The target is a thioredoxin family protein from Rhodospirillales.

Target sequence: MRRLAIILALLPCLAAQAAWADELVMFERSGCSWCERWHREVGQAYPNSSESAQAPLRVVSLDRARPGDLKNLGPIRFTPTFVVIACGQEKGRITGYPGAMHFWGLLDSLLERPAAC

Starting minibinder sequence: FGYIIMLMKKAKETGSKEDYEFAKNFINKRLTPKGKEVFKEYLKQFEKTAPEDYKFFIKVVDA

Modelled complex:
């Protein structure tokens, strides 16, 4: 077997790190003033943050059918609700928007938790 | 970007070293270097309407 085949076998290991990225899911609905406040105060900063490199944002509206990969999260009773997902499983959540400073602090604590995988 | 702008406005209004350092450290902790460039592009909307605020905001981001 040529030396090129050994190099190709190592590439899957490097890609596996990207496959375990956490995800931050924000559940919202129309008319949610606290959701609007989060978007105004944090929403533009988040995709430009180091936290988003670990947990890219996915905004999900409760006004529409829940995506199938999120059906196992159980009920979402309040908006906004932020869920950190790792390996397809909830690592923790933030119910409501407590203001930007507390939001970032709570999120950092959730992101520091070990993933189930 | 509303929270960061609020922090910078407070720092400008109070003139305190503590508020200035808090805004600077928050920006450097939360935004990546690329994110700071995106934020400076966003801040250009103030260049014409609030030029003294804009100058101060850029100073904080670049500090």
């Amino acid at each position: 077997m040529r030396r090129l085949a050994i190099i190709l076998a190592l590439l899957p290991c490097l890609a596996a790190q990207a496959a375990w990225a956490d995800e931050l899911v924000m559940f919202e609905r129309s008319g949610c003033s606290w959701c609007e406040r989060w978007h105004r105060e944090v929403g533009q900063a988040y995709p430009n943050s180091s936290e988003s490199a670990q947990a890219p944002l996915r905004v999900v509206s409760l006004d529409r059918a829940r995506p199938g990969d999120l059906k196992n999260l159980g009920p979402i009773r309040f908006t906004p609700t932020f869920v950190v997902i790792a390996c397809g499983q909830e690592k923790g959540r933030i119910t409501g928007y407590p203001g930007a400073m507390h939001f970032w602090g709570l999120l950092d604590s959730l992101l520091e938790r070990p993933a189930a995988c | 970007f509303g929270y960061i702008i609020m922090l910078m406005k407070k720092a400008k209004e109070t003139g305190s070293k503590e508020d200035y350092e808090f805004a600077k450290n928050f920006i450097n902790k939360r935004l990546t270097p690329k994110g700071k460039e995106v934020f400076k592009e966003y801040l250009k909307q103030f260049e014409k309407t609030a030029p003294e605020d804009y100058k101060f905001f850029i100073k904080v981001v670049d500090a």

Every structure and binding outcome described here was computed, and none was measured.

Round 1 made two swaps in the binder, Y3F+K29A. Y3, in the first helix, had a backbone hydrogen bond to the target's E41 and rested against E41 and A100, while K29, in the second helix, only grazed the target's S50 and D108. The pair was predicted to weaken affinity greatly, so the starting design remained the parent sequence, the best so far and the base for further swaps. The variant had no reliable placement on the target, and this round alone could not separate the loss of a hydroxyl from the loss of a lysine.

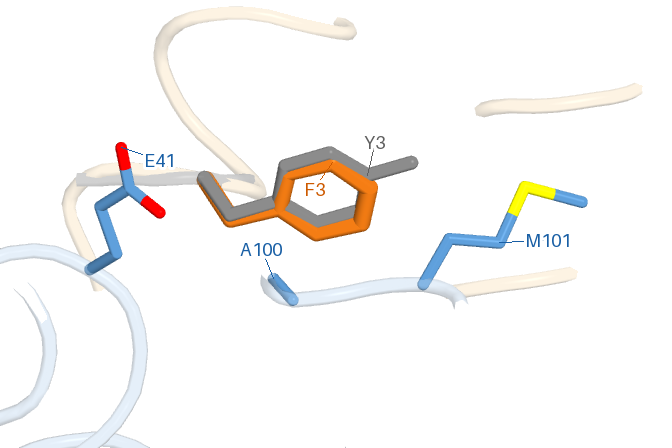
Y3F overlaid on the parent pose near E41, A100 and M101, with the old side chain gray, the new one orange and target residues blue. Here and below, any dashes link polar atoms that lie close in one sampled model; the description keeps to bonds found in a majority of the models.

Round 2 tried F1V+F26M. The binder's N-terminal F1 lay against the target's Q44 and A45, with a backbone hydrogen bond to Q44, and F26 in the second helix leaned on the target's W104. Built into the parent sequence, these swaps loosened predicted binding sharply, leaving no dependable pose. Each removed a broad aromatic face, so either could have cost important packing.

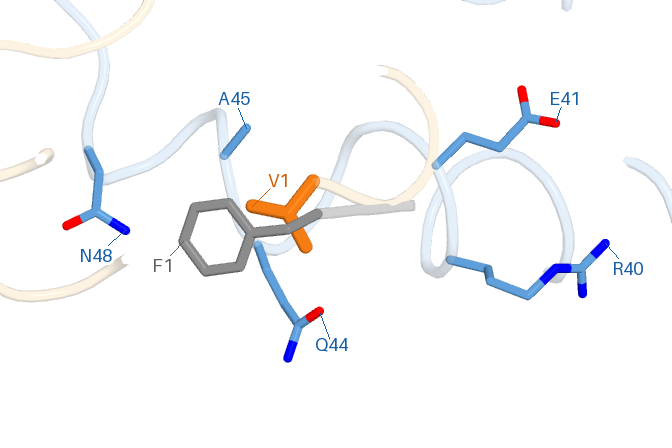
F1V overlaid on the parent pose beside target residues R40, E41, Q44, A45 and N48.

Round 3 combined R30N+G35S. R30, at the end of the binder's second helix, formed salt bridges with the target's E51 and D108, lay against W104 and made a backbone hydrogen bond to S50. G35, in the third helix, just brushed the target's N48. The computed outcome was a large loss, with no trustworthy complex. Asparagine may have been too small to cover W104, though serine could also have crowded a spot where glycine fitted.

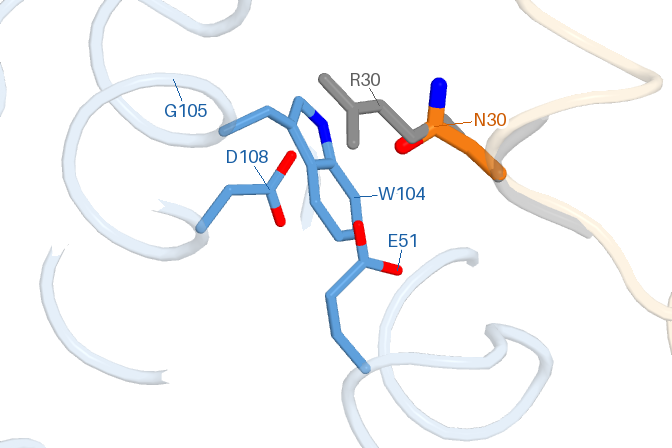
R30N overlaid on the parent pose among target residues E51, W104, G105 and D108.

Round 4 introduced K29R+T32M. Unlike the peripheral K29, the binder's T32 sat snugly on a target loop, touching S49 and S50 and sharing a backbone hydrogen bond with N48. This binder was a far weaker predicted hit than the parent sequence, and its position was uncertain. Methionine lacks threonine's hydroxyl and compact branching, which might have upset the meeting of the two loops, but the arginine could not be ruled out.

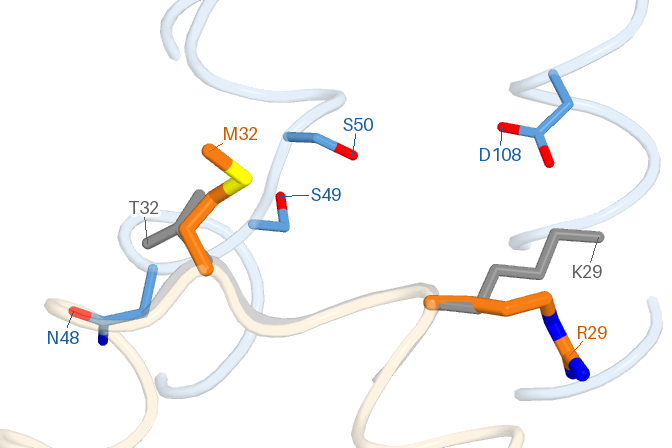
K29R+T32M overlaid on the parent pose near target residues N48, S49, S50 and D108.

Round 5 tested F1P+F26M, again replacing the rings that met the target's Q44, A45 and W104. What it produced was much weaker modelled binding and no settled pose. Proline, like valine, offers far less surface than phenylalanine. Because F26M accompanied both, however, it could have explained both results.

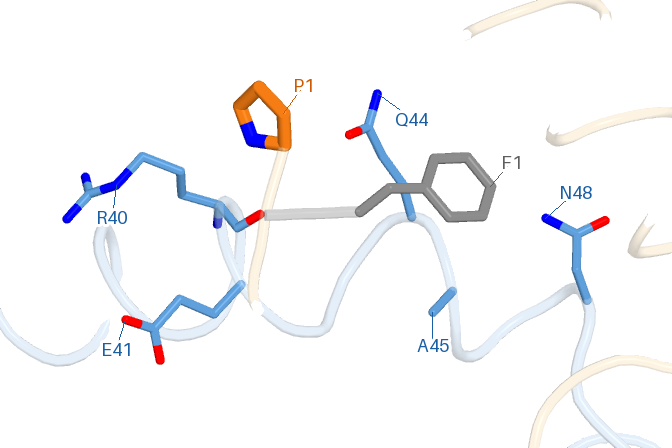
F1P overlaid on the parent pose next to target residues R40, E41, Q44, A45 and N48.

Round 6 made the single swap L31F. L31, in the loop after the binder's second helix, nestled against the target's A45 and N48. Predicted affinity fell steeply, and the binder could not be placed with confidence. Both residues are hydrophobic, so the likely problem was shape: a rigid ring may not fit where a branched leucine did.

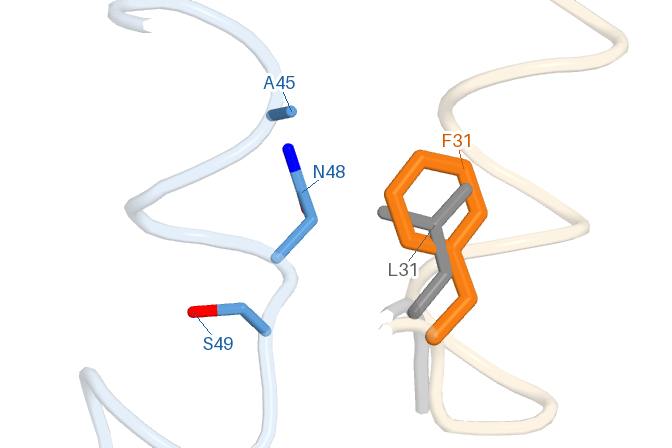
L31F overlaid on the parent pose beside target residues A45, N48 and S49.

Round 7 tried Y3F alone, at the tyrosine that touched the target's E41 and A100. Introduced into the parent sequence, it tightened predicted binding and was carried forward. F3 kept the backbone hydrogen bond and the packing of Y3, and also reached the target's M101. Removing the hydroxyl probably let the ring settle against the nonpolar A100 and M101. The result also implicated K29A in the round 1 loss, at least in that combination, although the lysine's faint contacts did not explain why.

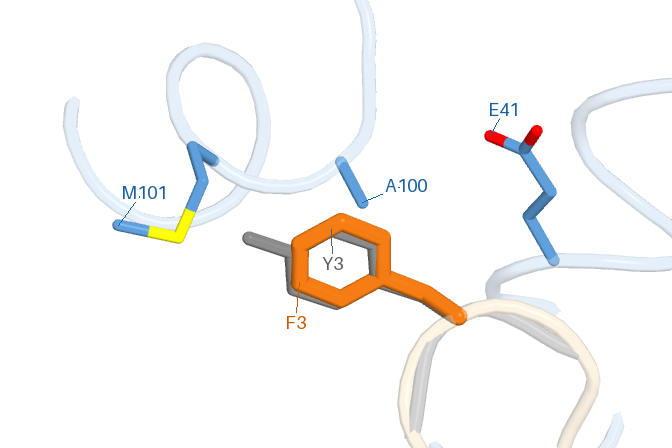
Y3F with target residues E41, A100 and M101.

Round 8 returned to the binder's leucine on target A45 and N48 with L31H. The outcome for target engagement was a heavy predicted loss, without a credible binding pose. Histidine is smaller and more polar than phenylalanine, yet it fared no better, suggesting that a flat ring was a poor substitute for leucine here.

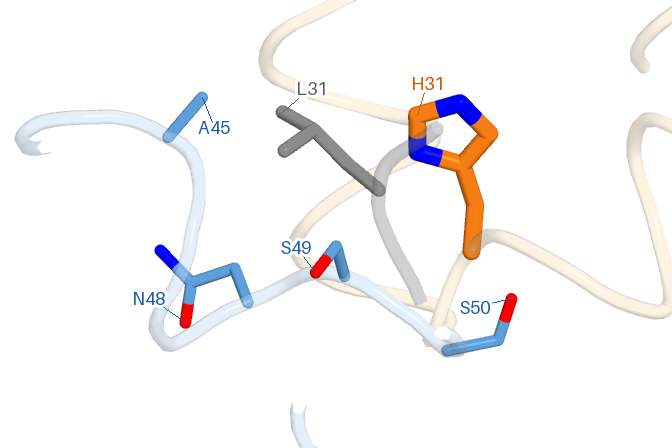
L31H with target residues A45, N48, S49 and S50.

Round 9 paired F22K+K29M. F22, in the binder's second helix, rested on the target's M101, and K29 had only its glancing contacts with S50 and D108. The resulting binder was predicted to be a much poorer hit than the parent sequence and found no definite position. A charged lysine would be an unfavorable neighbor for methionine, but the accompanying change at K29 left the cause open.

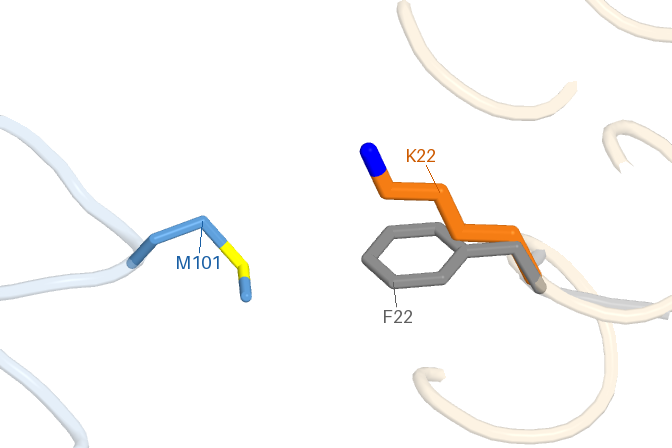
F22K overlaid on the parent pose beside the target's M101.

Round 10 tested R30Q, replacing the arginine that paired with the target's E51 and D108 and lay on W104. It gave far weaker computed binding, with no reliable pose to inspect. This time the loss belonged to position 30 alone. Glutamine, like asparagine, can form hydrogen bonds, but a neutral amide probably replaced neither arginine's charge nor its stacking against tryptophan.

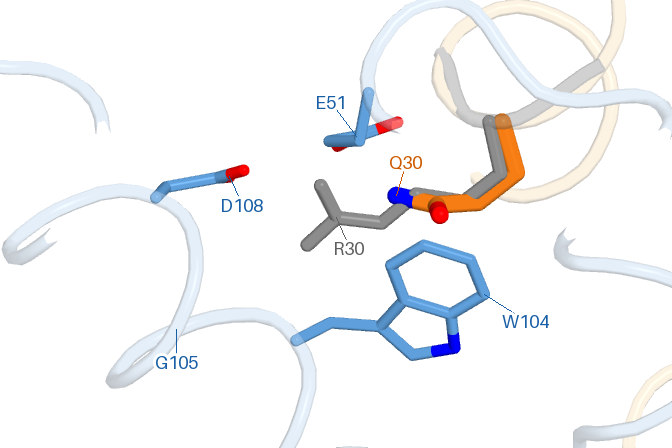
R30Q overlaid on the parent pose among target residues E51, W104, G105 and D108.

Round 11 used F22Y to add a hydroxyl to the binder ring resting on the target's M101. The swap weakened predicted affinity and was dropped. Y22 only skimmed M101, and the binder's F26, which touched M101 in the parent sequence, lost that contact. The hydroxyl seems to have disturbed a shared nonpolar cluster, echoing the preference for phenylalanine over tyrosine at position 3.

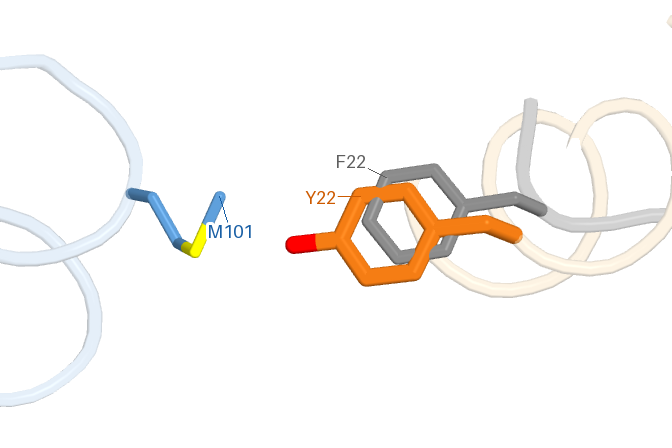
F22Y beside the target's M101.

Round 12 made F1L. In the parent sequence, F1 covered the target's Q44 and A45, and its backbone hydrogen-bonded to R40 and Q44. With leucine there, modelled binding loosened drastically and the pose became uncertain. Leucine could in principle make the same backbone bonds, so this isolated swap suggested that the shape of the phenyl ring mattered beyond simple hydrophobicity.

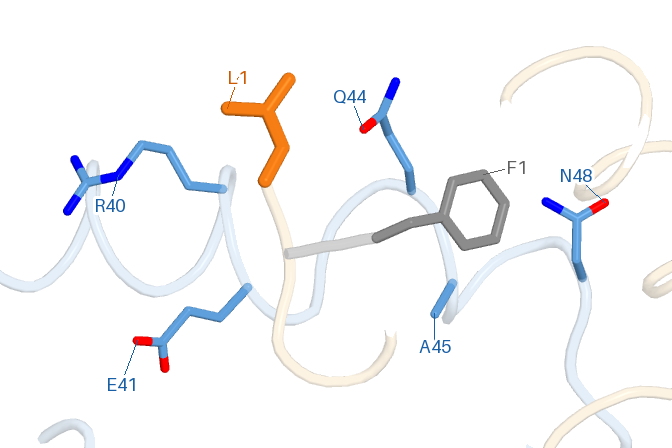
F1L overlaid on the parent pose near target residues R40, E41, Q44, A45 and N48.

Round 13 joined F26H+L31F. The binder's F26 spanned the target's M101 and W104, while L31 sat against A45 and N48. The predicted outcome was a severe loss, and no convincing complex emerged. Histidine might have been too polar for the M101 and W104 surface, but L31F had already been damaging alone, so the round said little about position 26.

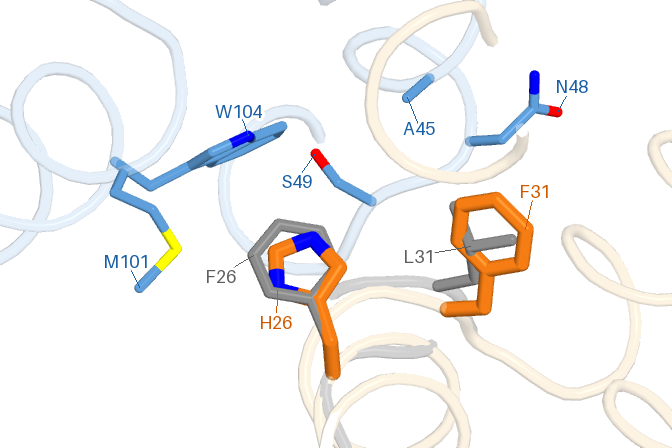
F26H+L31F overlaid on the parent pose with target residues A45, N48, S49, M101 and W104.

Round 14 tried F1Y+F26N, changing the binder's ring on target Q44 and A45 along with its ring on M101 and W104. This binder ranked far below the parent sequence in the predictions and lacked a dependable placement. Tyrosine preserved the ring at position 1 but added a hydroxyl, whereas asparagine removed most of the nonpolar surface at position 26. The second looked more disruptive, though neither was tested alone.

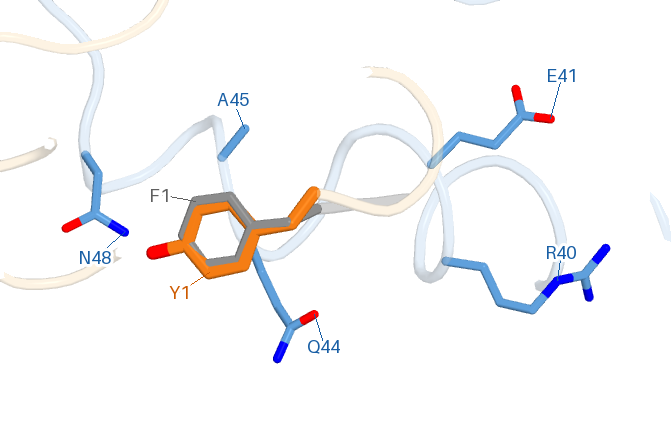
F1Y overlaid on the parent pose beside target residues R40, E41, Q44, A45 and N48.

Round 15 altered the binder's third helix with F39L+Y42H. F39 had no persistent contact with the target, and Y42 leaned on the target's Q44. Together the swaps produced tighter predicted binding, and both entered the parent sequence. L39 still made no lasting contact, and H42 only brushed Q44, so the contacts did not explain the gain. A change in the binder's own helix packing was possible, but neither swap could be credited separately.

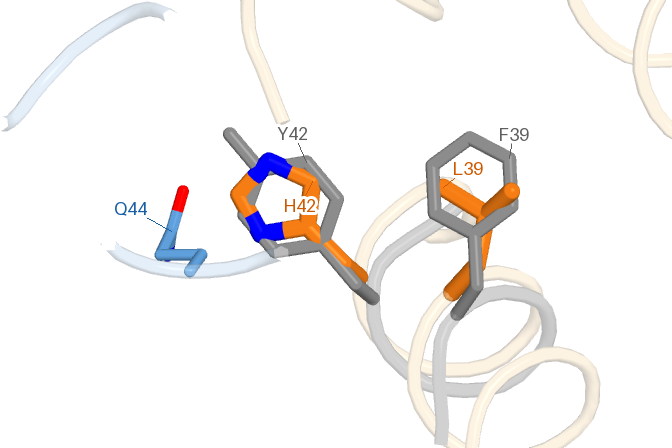
F39L+Y42H with the target's Q44.

Round 16 introduced R30H+V38N. At this point the binder's R30 formed salt bridges with the target's E51 and D108 and lay on W104, while V38 in the third helix touched the target's N48. The pair improved predicted affinity and was kept. H30 gave up the salt bridges but stayed against W104, hydrogen-bonded to E51 and made a backbone hydrogen bond to S50. N38 retained the packing on N48 and added a hydrogen bond to it. Elsewhere, the binder's F1 gained contact with N48, and L31 lost contact with A45.

The salt bridges were therefore dispensable in this combination. Histidine may have worked where the amides did not because its ring could both lie against tryptophan and hydrogen-bond, while N38 gave the target's asparagine a polar partner. How much each swap contributed remained unknown.

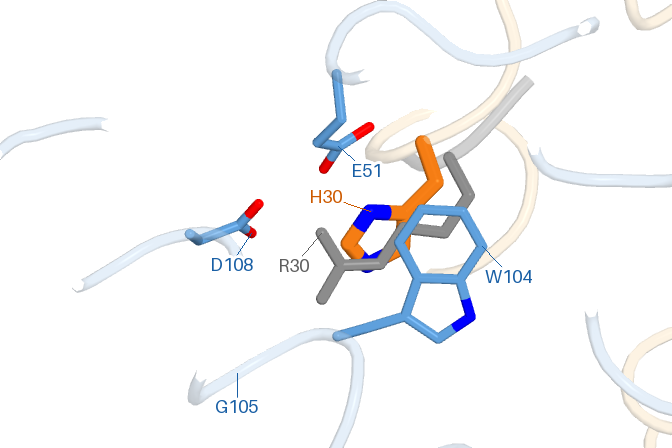
R30H among target residues E51, W104, G105 and D108.

Round 17 tested F3M+L31K. The binder's F3 lay against the target's E41, A100 and M101, with a backbone hydrogen bond to E41, and L31 rested on N48. Added to the parent sequence, the swaps loosened predicted binding greatly, and no reliable pose remained. Methionine gave up the flat ring, and lysine brought a charge to a position that had resisted other replacements. Either could have been responsible.

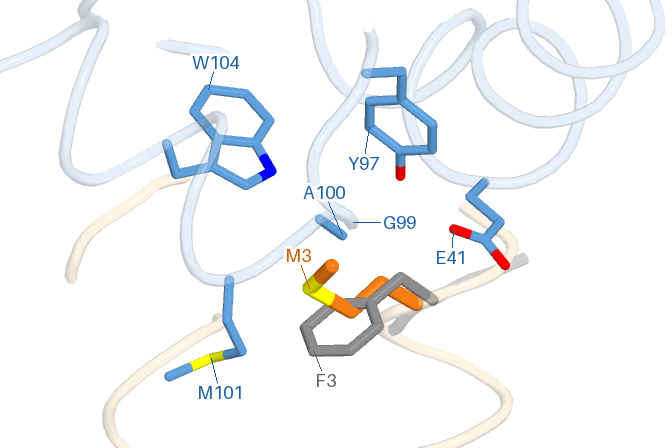
F3M overlaid on the parent pose with target residues E41, Y97, G99, A100, M101 and W104.

The best design overall came from round 16 and carried Y3F+R30H+V38N+F39L+Y42H. Its predicted binding was far better than that of the starting design, and its interface was modelled with confidence.

Final minibinder sequence: FGFIIMLMKKAKETGSKEDYEFAKNFINKHLTPKGKENLKEHLKQFEKTAPEDYKFFIKVVDA

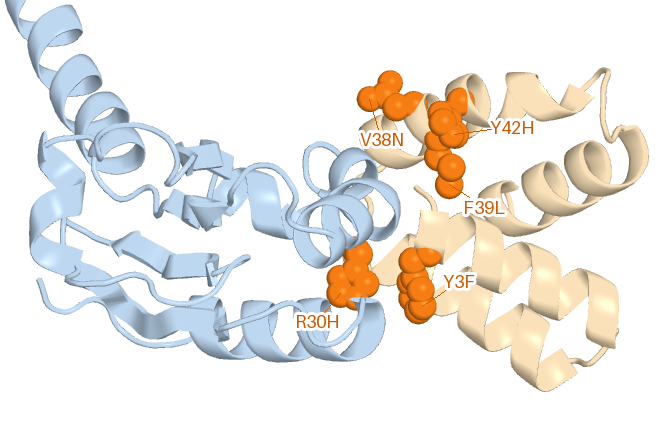
The whole final complex, with the target pale blue, the binder pale orange and the side chains that differ from the start shown as orange spheres.

For this target, the predictions favored nonpolar rings over the patch formed by A100, M101 and W104, supplied by the binder's F3, F22 and F26. Phenylalanine beat tyrosine at positions 3 and 22, whereas F26 was only ever replaced alongside another swap. At the N-terminus, they favored keeping F1 against the target's Q44, A45 and N48, with the binder's G2 and F3 making backbone hydrogen bonds to R40 and E41.

Around the target's N48 to E51 stretch, they favored close fit and hydrogen bonding: leucine at binder position 31, threonine at 32 and asparagine at 38, with the evidence for the last two coming from paired swaps. Binder position 30 appeared to need a side chain that could both lie on W104 and engage E51, as arginine and histidine did. In the third helix, L39 and H42 were favored together despite scant contact with the target.

The predictions argued against polar additions near the target's M101, smaller aliphatic residues at binder position 1, rings at 31 and amides at 30. They also counseled caution with the binder's K29, since every variant that changed it fared badly, though it was never swapped alone.